# Reading a nanobody's interface with SlyA

The starting design is a 112-residue nanobody that sits against the transcriptional regulator SlyA, using its framework and its CDR2 and CDR3 loops. All structures and outcomes here are computational predictions, untested by experiment.

Target sequence: MESPLGSDLARLVRIWRALIDHRLKPLELTQTHWVTLHNIHQLPPDQSQIQLAKAIGIEQPSLVRTLDQLEDKGLISRQTCASDRRAKRIKLTEKADALIAEMEEVIHKTRGEILAGISSEEIELLIKLIAKLEHNIMELHSHD

Starting nanobody: EVQLVESGGGLVQAGGSLRLSCVASGILLDDHSLAWYRQPPGNERDWVATIKRHRTRYADSVKGRFTVSRDNAKNTLYLQMNSLEPEDTATYYCWDYRRMIWGQGTLVTVSS

Folding the sequences together gives this model.
Amino acid sequence: MESPLGSDLARLVRIWRALIDHRLKPLELTQTHWVTLHNIHQLPPDQSQIQLAKAIGIEQPSLVRTLDQLEDKGLISRQTCASDRRAKRIKLTEKADALIAEMEEVIHKTRGEILAGISSEEIELLIKLIAKLEHNIMELHSHD
Amino acid sequence: EVQLVESGGGLVQAGGSLRLSCVASGILLDDHSLAWYRQPPGNERDWVATIKRHRTRYADSVKGRFTVSRDNAKNTLYLQMNSLEPEDTATYYCWDYRRMIWGQGTLVTVSS
């Protein structure tokens, strides 16, 4: 990759994620755990494991491993469907709801600090530029 | 009050097309992540498509046939459904990830 923009974006994402992980460390969850909890929280409630995997866009075996870990931590519960043992319904526990609220607060505050000194107009422009880059990339994929 | 209202459902022959709308009131959809779900008769709601900013994702069963889009000026989420099959018969719902609310649903019936 010879474009300085591409490498700069990659580095930015890495240091941004590292800061979030550092700030979330006291909550004793990995990034995979909090991403999975956050996705489950935002999706409709009481969905099956298969439905969650589809909606999140991850492979079911990877989701199962993470859900096992989250269940061991008391953050989710699963109930097997009698008609299909792979159709487990996923529920967040009250412990998870409280933890997600803390995580969202940390992320929101950290995002505000990262964006300090950047005007609303500049943020809006940045979002538009990222959207244009994504669109161009998607167009190239569809033509290839 | 915050509402999502779906419309555009109806009866259509297999191979036909429909365009569903989900209009928001009481909130701006601006940067919200949004999804379409559908509930076939006698079954659970199942994910159809998601739009996050400009990114779209589709269930395998609808890829290449359905297109989700958003018009922020009209505060509306769309689902363009082409090449409809009887298996697409369902009540279609929109979901707002930020507010965590459903719309009321719009029925789509695809006849053979």

Residues are numbered sequentially along each chain, not by an antibody scheme. In the binder's framework, Tyr37 and Trp102 rest on SlyA's Pro44, and Trp47 lies against SlyA's Lys54 and Ala55. Binder Glu44 and Asp46 form salt bridges with target Arg89 and Lys54, respectively, while the backbone of binder Arg45 hydrogen-bonds to target Gln51.

In CDR2, His54 meets SlyA's Ala131, Arg55 pairs with its Glu134, and Arg57 hydrogen-bonds to its backbone at Lys54 and Ala55. In CDR3, Trp95, Tyr97 and Met100 cover the target from His41 to Pro44.

Each variant is built from, and compared with, the best design so far, called the parent. Replacements are always in the binder.

## Where the two loops meet SlyA

Q: Does H54I/Y97E improve binding to SlyA?

A: No, predicted binding is far worse. In the parent, His54 touches target Ala131, and Tyr97 lies on target Gln42 and Leu43. The variant cannot be placed reliably, so its contacts are unknown. A charged glutamate may be a poor neighbour for leucine, but either replacement could be responsible.

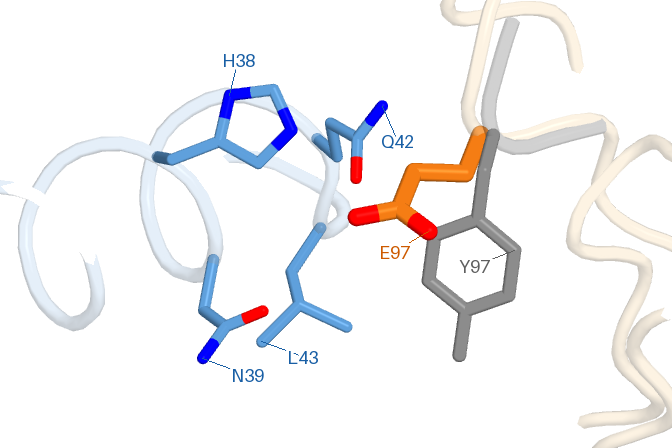
Y97E near SlyA's His38, Asn39, Gln42 and Leu43, with the old side chain in gray, the new one in orange and target residues in blue. These views use one predicted model apiece and draw its polar contacts as dashes; only those that persist from model to model count as bonds in the text.

Q: Should I prioritize T56S/R57Q when choosing binders to make?

A: No, modelled binding falls sharply. The parent's Thr56 has no lasting target contact, whereas Arg57 bonds to SlyA's backbone. No dependable binding arrangement emerges for the variant, perhaps because glutamine lacks arginine's reach and charge.

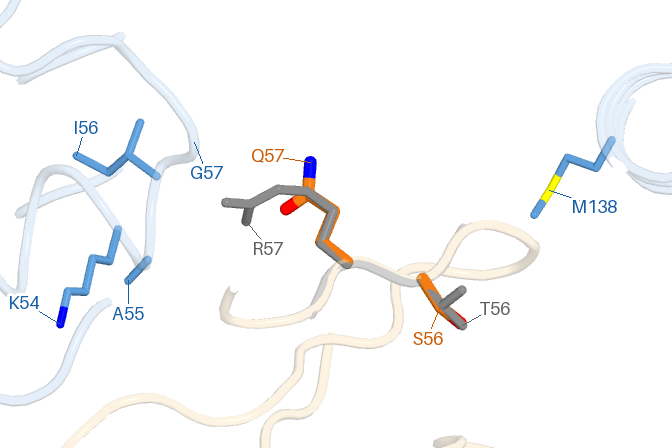
T56S/R57Q beside SlyA's Lys54 to Gly57 and Met138.

Q: True or false: R98K/M100R would boost affinity.

A: True, predicted affinity goes up, and this variant becomes the parent. Neither arginine nor lysine at binder position 98 engages SlyA consistently. Met100 touches target His41, while Arg100 lies against both His41 and Gln42. That wider contact plausibly helps, though the replacements are not tested separately.

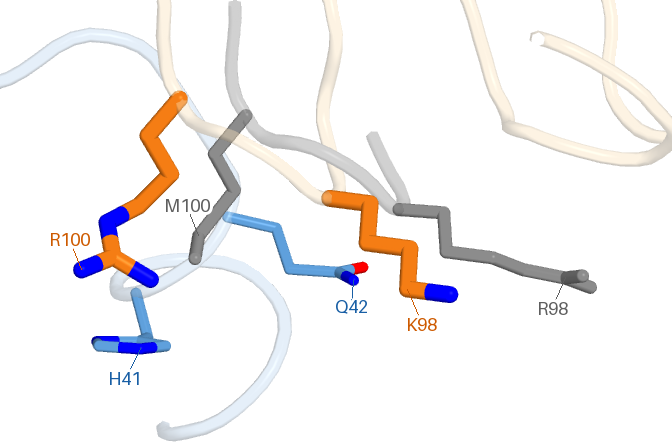
R98K/M100R with SlyA's His41 and Gln42.

## CDR3 and the target's Gln42 to Pro44 stretch

Q: What happens to binding in the W95Y/Y97P variant?

A: It is predicted to drop steeply. The parent's Trp95 hydrogen-bonds to the backbone of target Gln42 and covers Leu43 and Pro44, with Tyr97 alongside. The variant has no trustworthy placement. Tyrosine may not reproduce tryptophan's geometry, and proline may distort the loop.

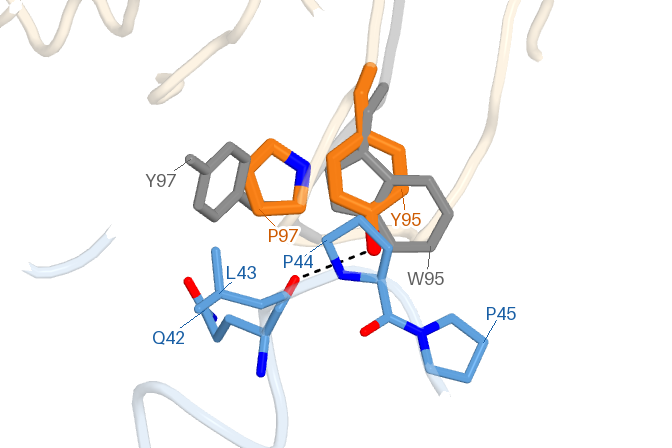
W95Y/Y97P against SlyA's Gln42, Leu43, Pro44 and Pro45.

Q: Does K52F/W95Y strengthen binding?

A: No, computed binding is much weaker, and how the variant sits is uncertain. The parent's Lys52 has no stable partner on SlyA, so suspicion falls on losing Trp95's hydrogen bond and broad ring. Both W95Y variants fare badly, although each carries another change.

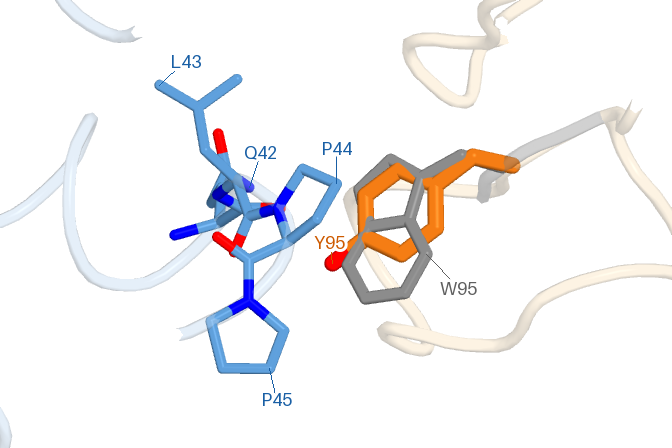
W95Y next to SlyA's Gln42 to Pro45.

Q: Is Y97M/R99E worth prioritizing?

A: Yes, predicted binding rises, and both replacements join R98K/M100R in the new parent. Met97 rests on target Gln42 and Leu43 as tyrosine does, while binder position 99 has no regular contact before or after. The contacts at these positions don't explain the gain. Flexible methionine may fit more snugly, or the change in charge may help.

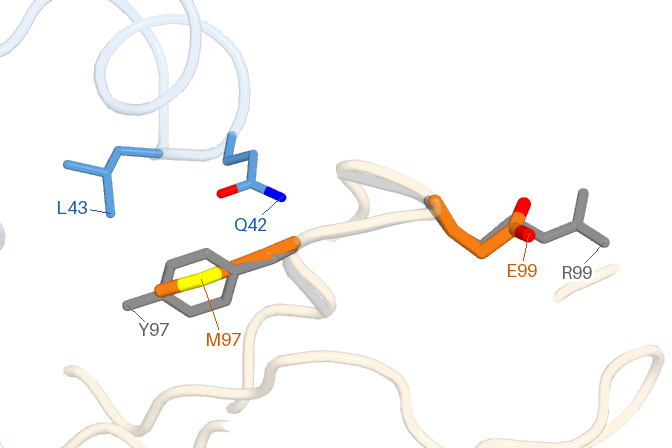
Y97M/R99E with SlyA's Gln42 and Leu43.

Q: True or false: R55I/M97G would raise affinity.

A: False; modelled affinity goes down. Ile55 gives up the salt bridge to target Glu134, and Gly97 only grazes target Gln42, leaving Leu43 behind. Binder Arg100 gains a hydrogen bond to the backbone of target Leu43, apparently too little to compensate.

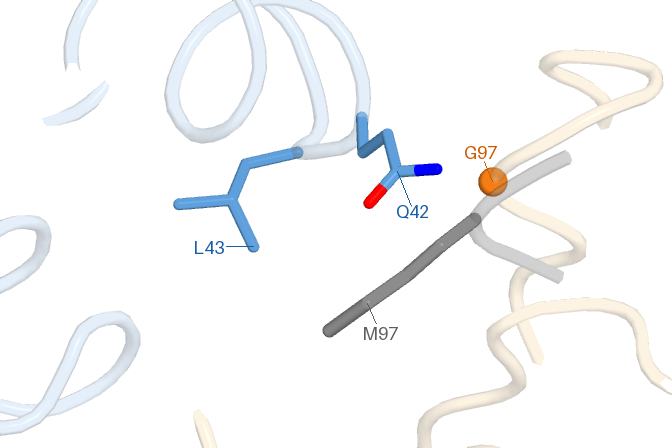
M97G beside SlyA's Gln42 and Leu43.

Q: How does binding respond to M97N/R100D?

A: It is expected to fall a long way. In the parent, Met97 covers target Gln42 and Leu43, and Arg100 leans on target His41 and bonds to its backbone. The variant's contacts cannot be read with confidence. Both new side chains are shorter, and aspartate cannot donate a hydrogen bond as arginine does, which may contribute.

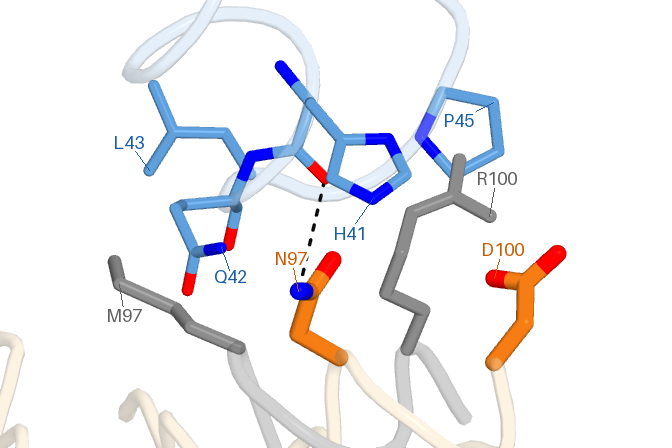
M97N/R100D near SlyA's His41, Gln42, Leu43 and Pro45.

Q: Does R53Y/M97Q make a better binder?

A: No, it weakens predicted binding. The parent's Arg53 lies against target Ile127, a contact Tyr53 does not maintain. Gln97 keeps target Gln42 but loses Leu43, suggesting that a polar amide suits this spot less well than methionine.

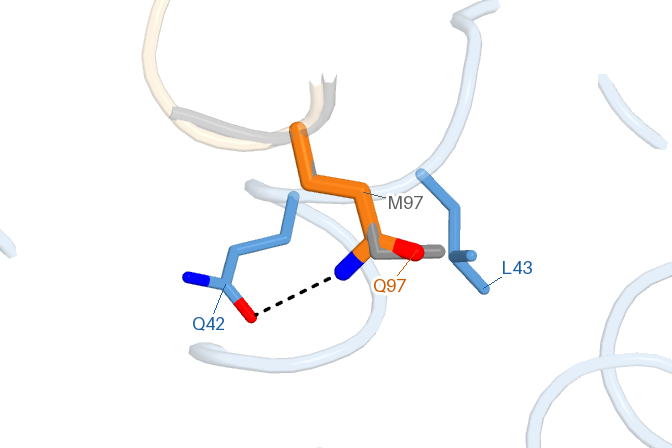
M97Q alongside SlyA's Gln42 and Leu43.

## CDR2 on the helices, CDR3 near the target's His41

Q: Should R55P/R57L move up my list?

A: No, move it down; computed binding falls heavily. Pro55 loses the salt bridge to target Glu134, and Leu57 merely brushes target Lys54 and Ala55, where arginine bonds to the backbone. Neither new side chain can donate a hydrogen bond, a likely handicap at these polar sites.

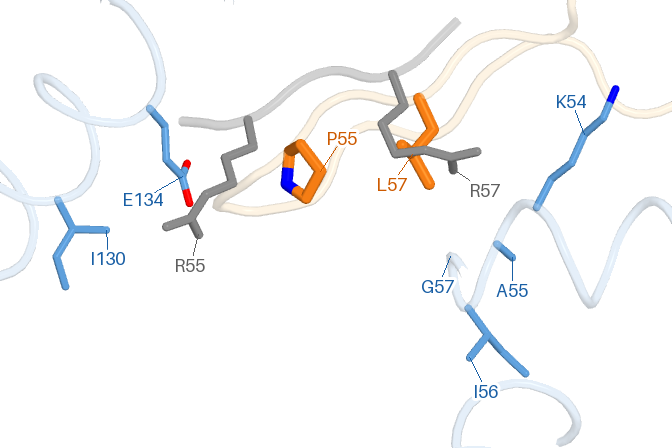
R55P/R57L with SlyA's Lys54 to Gly57, Ile130 and Glu134.

Q: True or false: R57G/R100K would tighten binding.

A: False; predicted affinity declines. Gly57 has no side chain to reach SlyA's backbone. Lys100 still touches and hydrogen-bonds to target His41, though no longer through that residue's backbone. Elsewhere, binder His54 loses its bond to target Glu134, and Trp95 stops packing against target Gln42, so the cost may be spread across the interface.

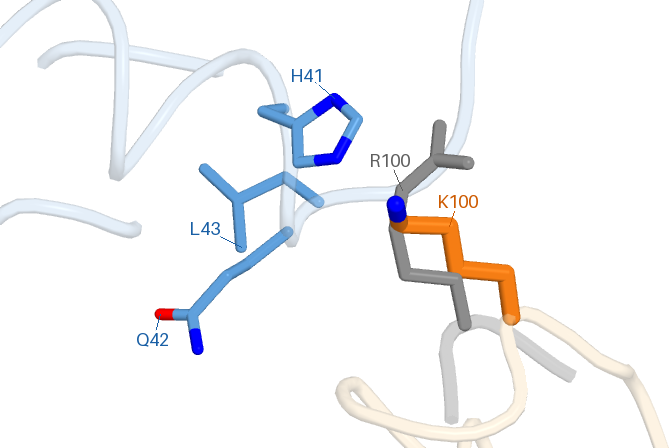
R100K beside SlyA's His41, Gln42 and Leu43.

Q: What does H54A/M97Q do to binding?

A: It is predicted to lower it. The parent's His54 rests on target Ala131 and hydrogen-bonds to Glu134, and the small alanine does neither. Gln97 only skims target Gln42 and Leu43, where methionine sits closely. Either loss could matter.

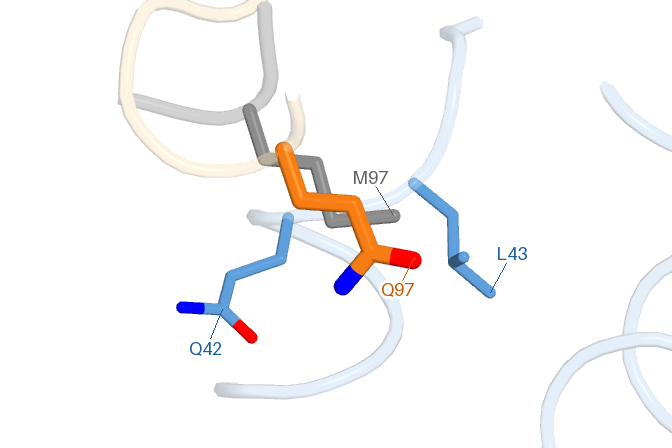
M97Q with SlyA's Gln42 and Leu43.

Q: Does K52I/R57K improve binding?

A: No, modelled binding is worse. Ile52 gives up faint contacts with target Asn39 and Gln42. Lys57 bonds to SlyA's backbone at Ala55 and Ile56 instead of Lys54 and Ala55, and binder Trp95 loses its packing against target Gln42. Positive charge alone may not substitute for arginine's shape.

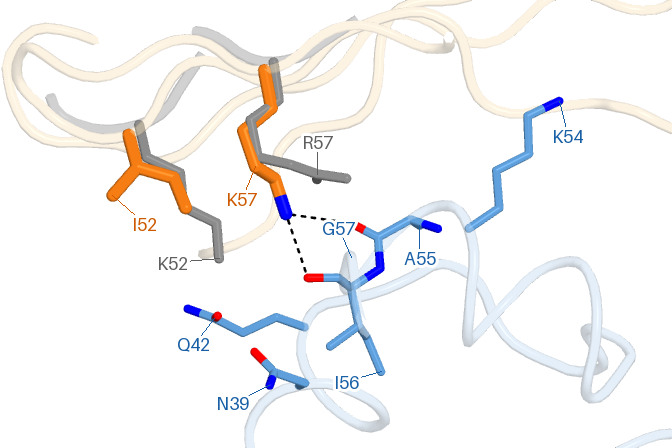
K52I/R57K near SlyA's Asn39, Gln42 and Lys54 to Gly57.

Q: Should I prioritize making R55D/R57N?

A: No, expected binding falls. The salt bridge to target Glu134 and the bonds to SlyA's backbone at Lys54 and Ala55 disappear. Asp55 may be repelled by the glutamate, and Asn57 is probably too short. Binder Tyr37 picks up target Gln47 without rescuing the variant.

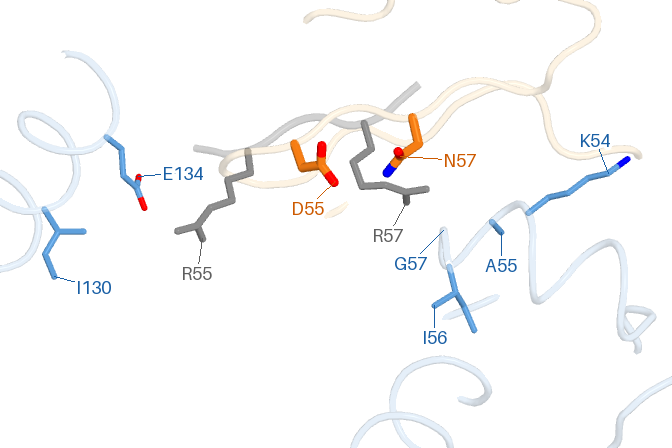
R55D/R57N beside SlyA's Lys54 to Gly57, Ile130 and Glu134.

Q: True or false: R57H/R100M would increase affinity.

A: False; computed affinity drops substantially. His57 trades arginine's hydrogen bonds for glancing contact with target Lys54, Ala55 and Ile56. Met100, the starting residue, still touches target His41 but lacks the bond to its backbone. Binder His54 also loses its bond to target Glu134, so both loops seem less well anchored.

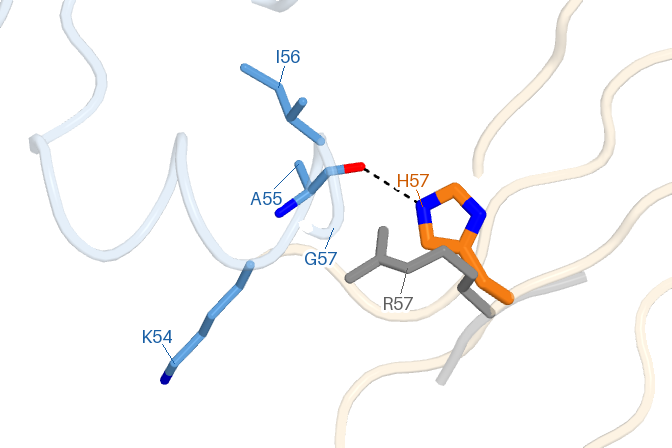
R57H next to SlyA's Lys54, Ala55, Ile56 and Gly57.

Q: What happens to binding with R57K/R100N?

A: It is predicted to weaken greatly. Both parent arginines bond to SlyA's backbone, and the variant finds no convincing position on the target. R57K costs less when paired with K52I, which hints that the short Asn100 adds to the damage.

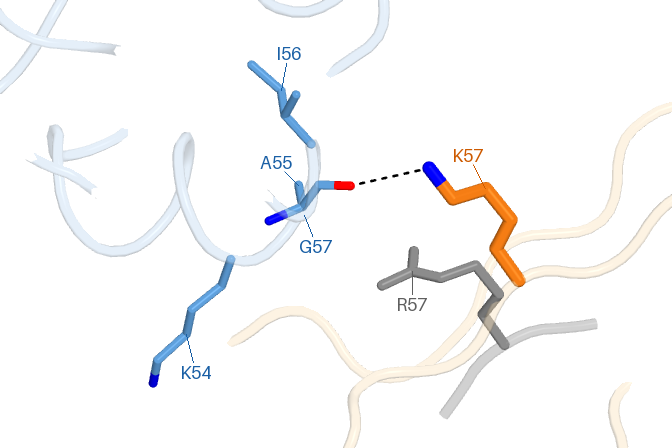
R57K with SlyA's Lys54 to Gly57.

## The whole interface

The best design is Y97M/R98K/R99E/M100R. Its predicted binding is far better than the starting design's, and its interface is modelled with moderate confidence.

Final nanobody: EVQLVESGGGLVQAGGSLRLSCVASGILLDDHSLAWYRQPPGNERDWVATIKRHRTRYADSVKGRFTVSRDNAKNTLYLQMNSLEPEDTATYYCWDMKERIWGQGTLVTVSS

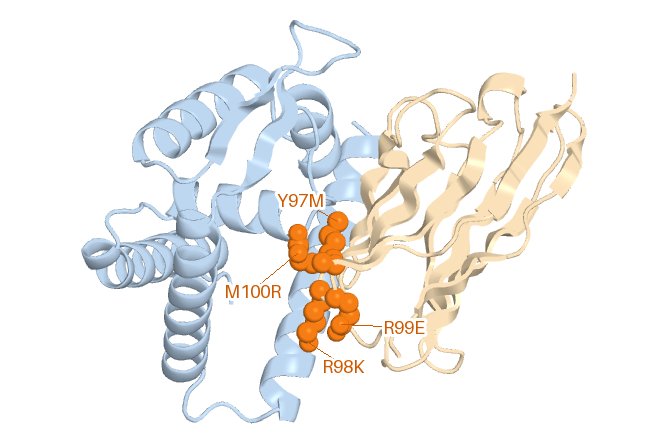
The final complex, with SlyA in pale blue, the nanobody in pale orange and side chains that differ from the start as orange spheres.

## What SlyA wants from a binder

Every variant changes two residues, so preferences at single positions are inferences. In CDR3, the predictions favor side chains that cover SlyA's His41 to Pro44 and bond to its backbone: a broad tryptophan at 95, a flexible, nonpolar methionine at 97 and a long arginine at 100. Lys98 and Glu99 accompany the gains without persistent target contacts, so their own value is unknown.

In CDR2, the predictions favor keeping Arg57 for the target backbone at Lys54 and Ala55; every variant replacing it loses ground, even with lysine. They also favor a positive Arg55 and a hydrogen-bonding His54 opposite target Glu134, with Arg53 against target Ile127. The framework's aromatic contacts (Tyr37, Trp47, Trp102) and salt bridges (Glu44, Asp46) remain in the final design, but no variant tests them.

The predictions argue against tyrosine at binder position 95, against glycine, proline, glutamate or amides at 97, and against shortening or neutralizing the arginines at 55, 57 and 100.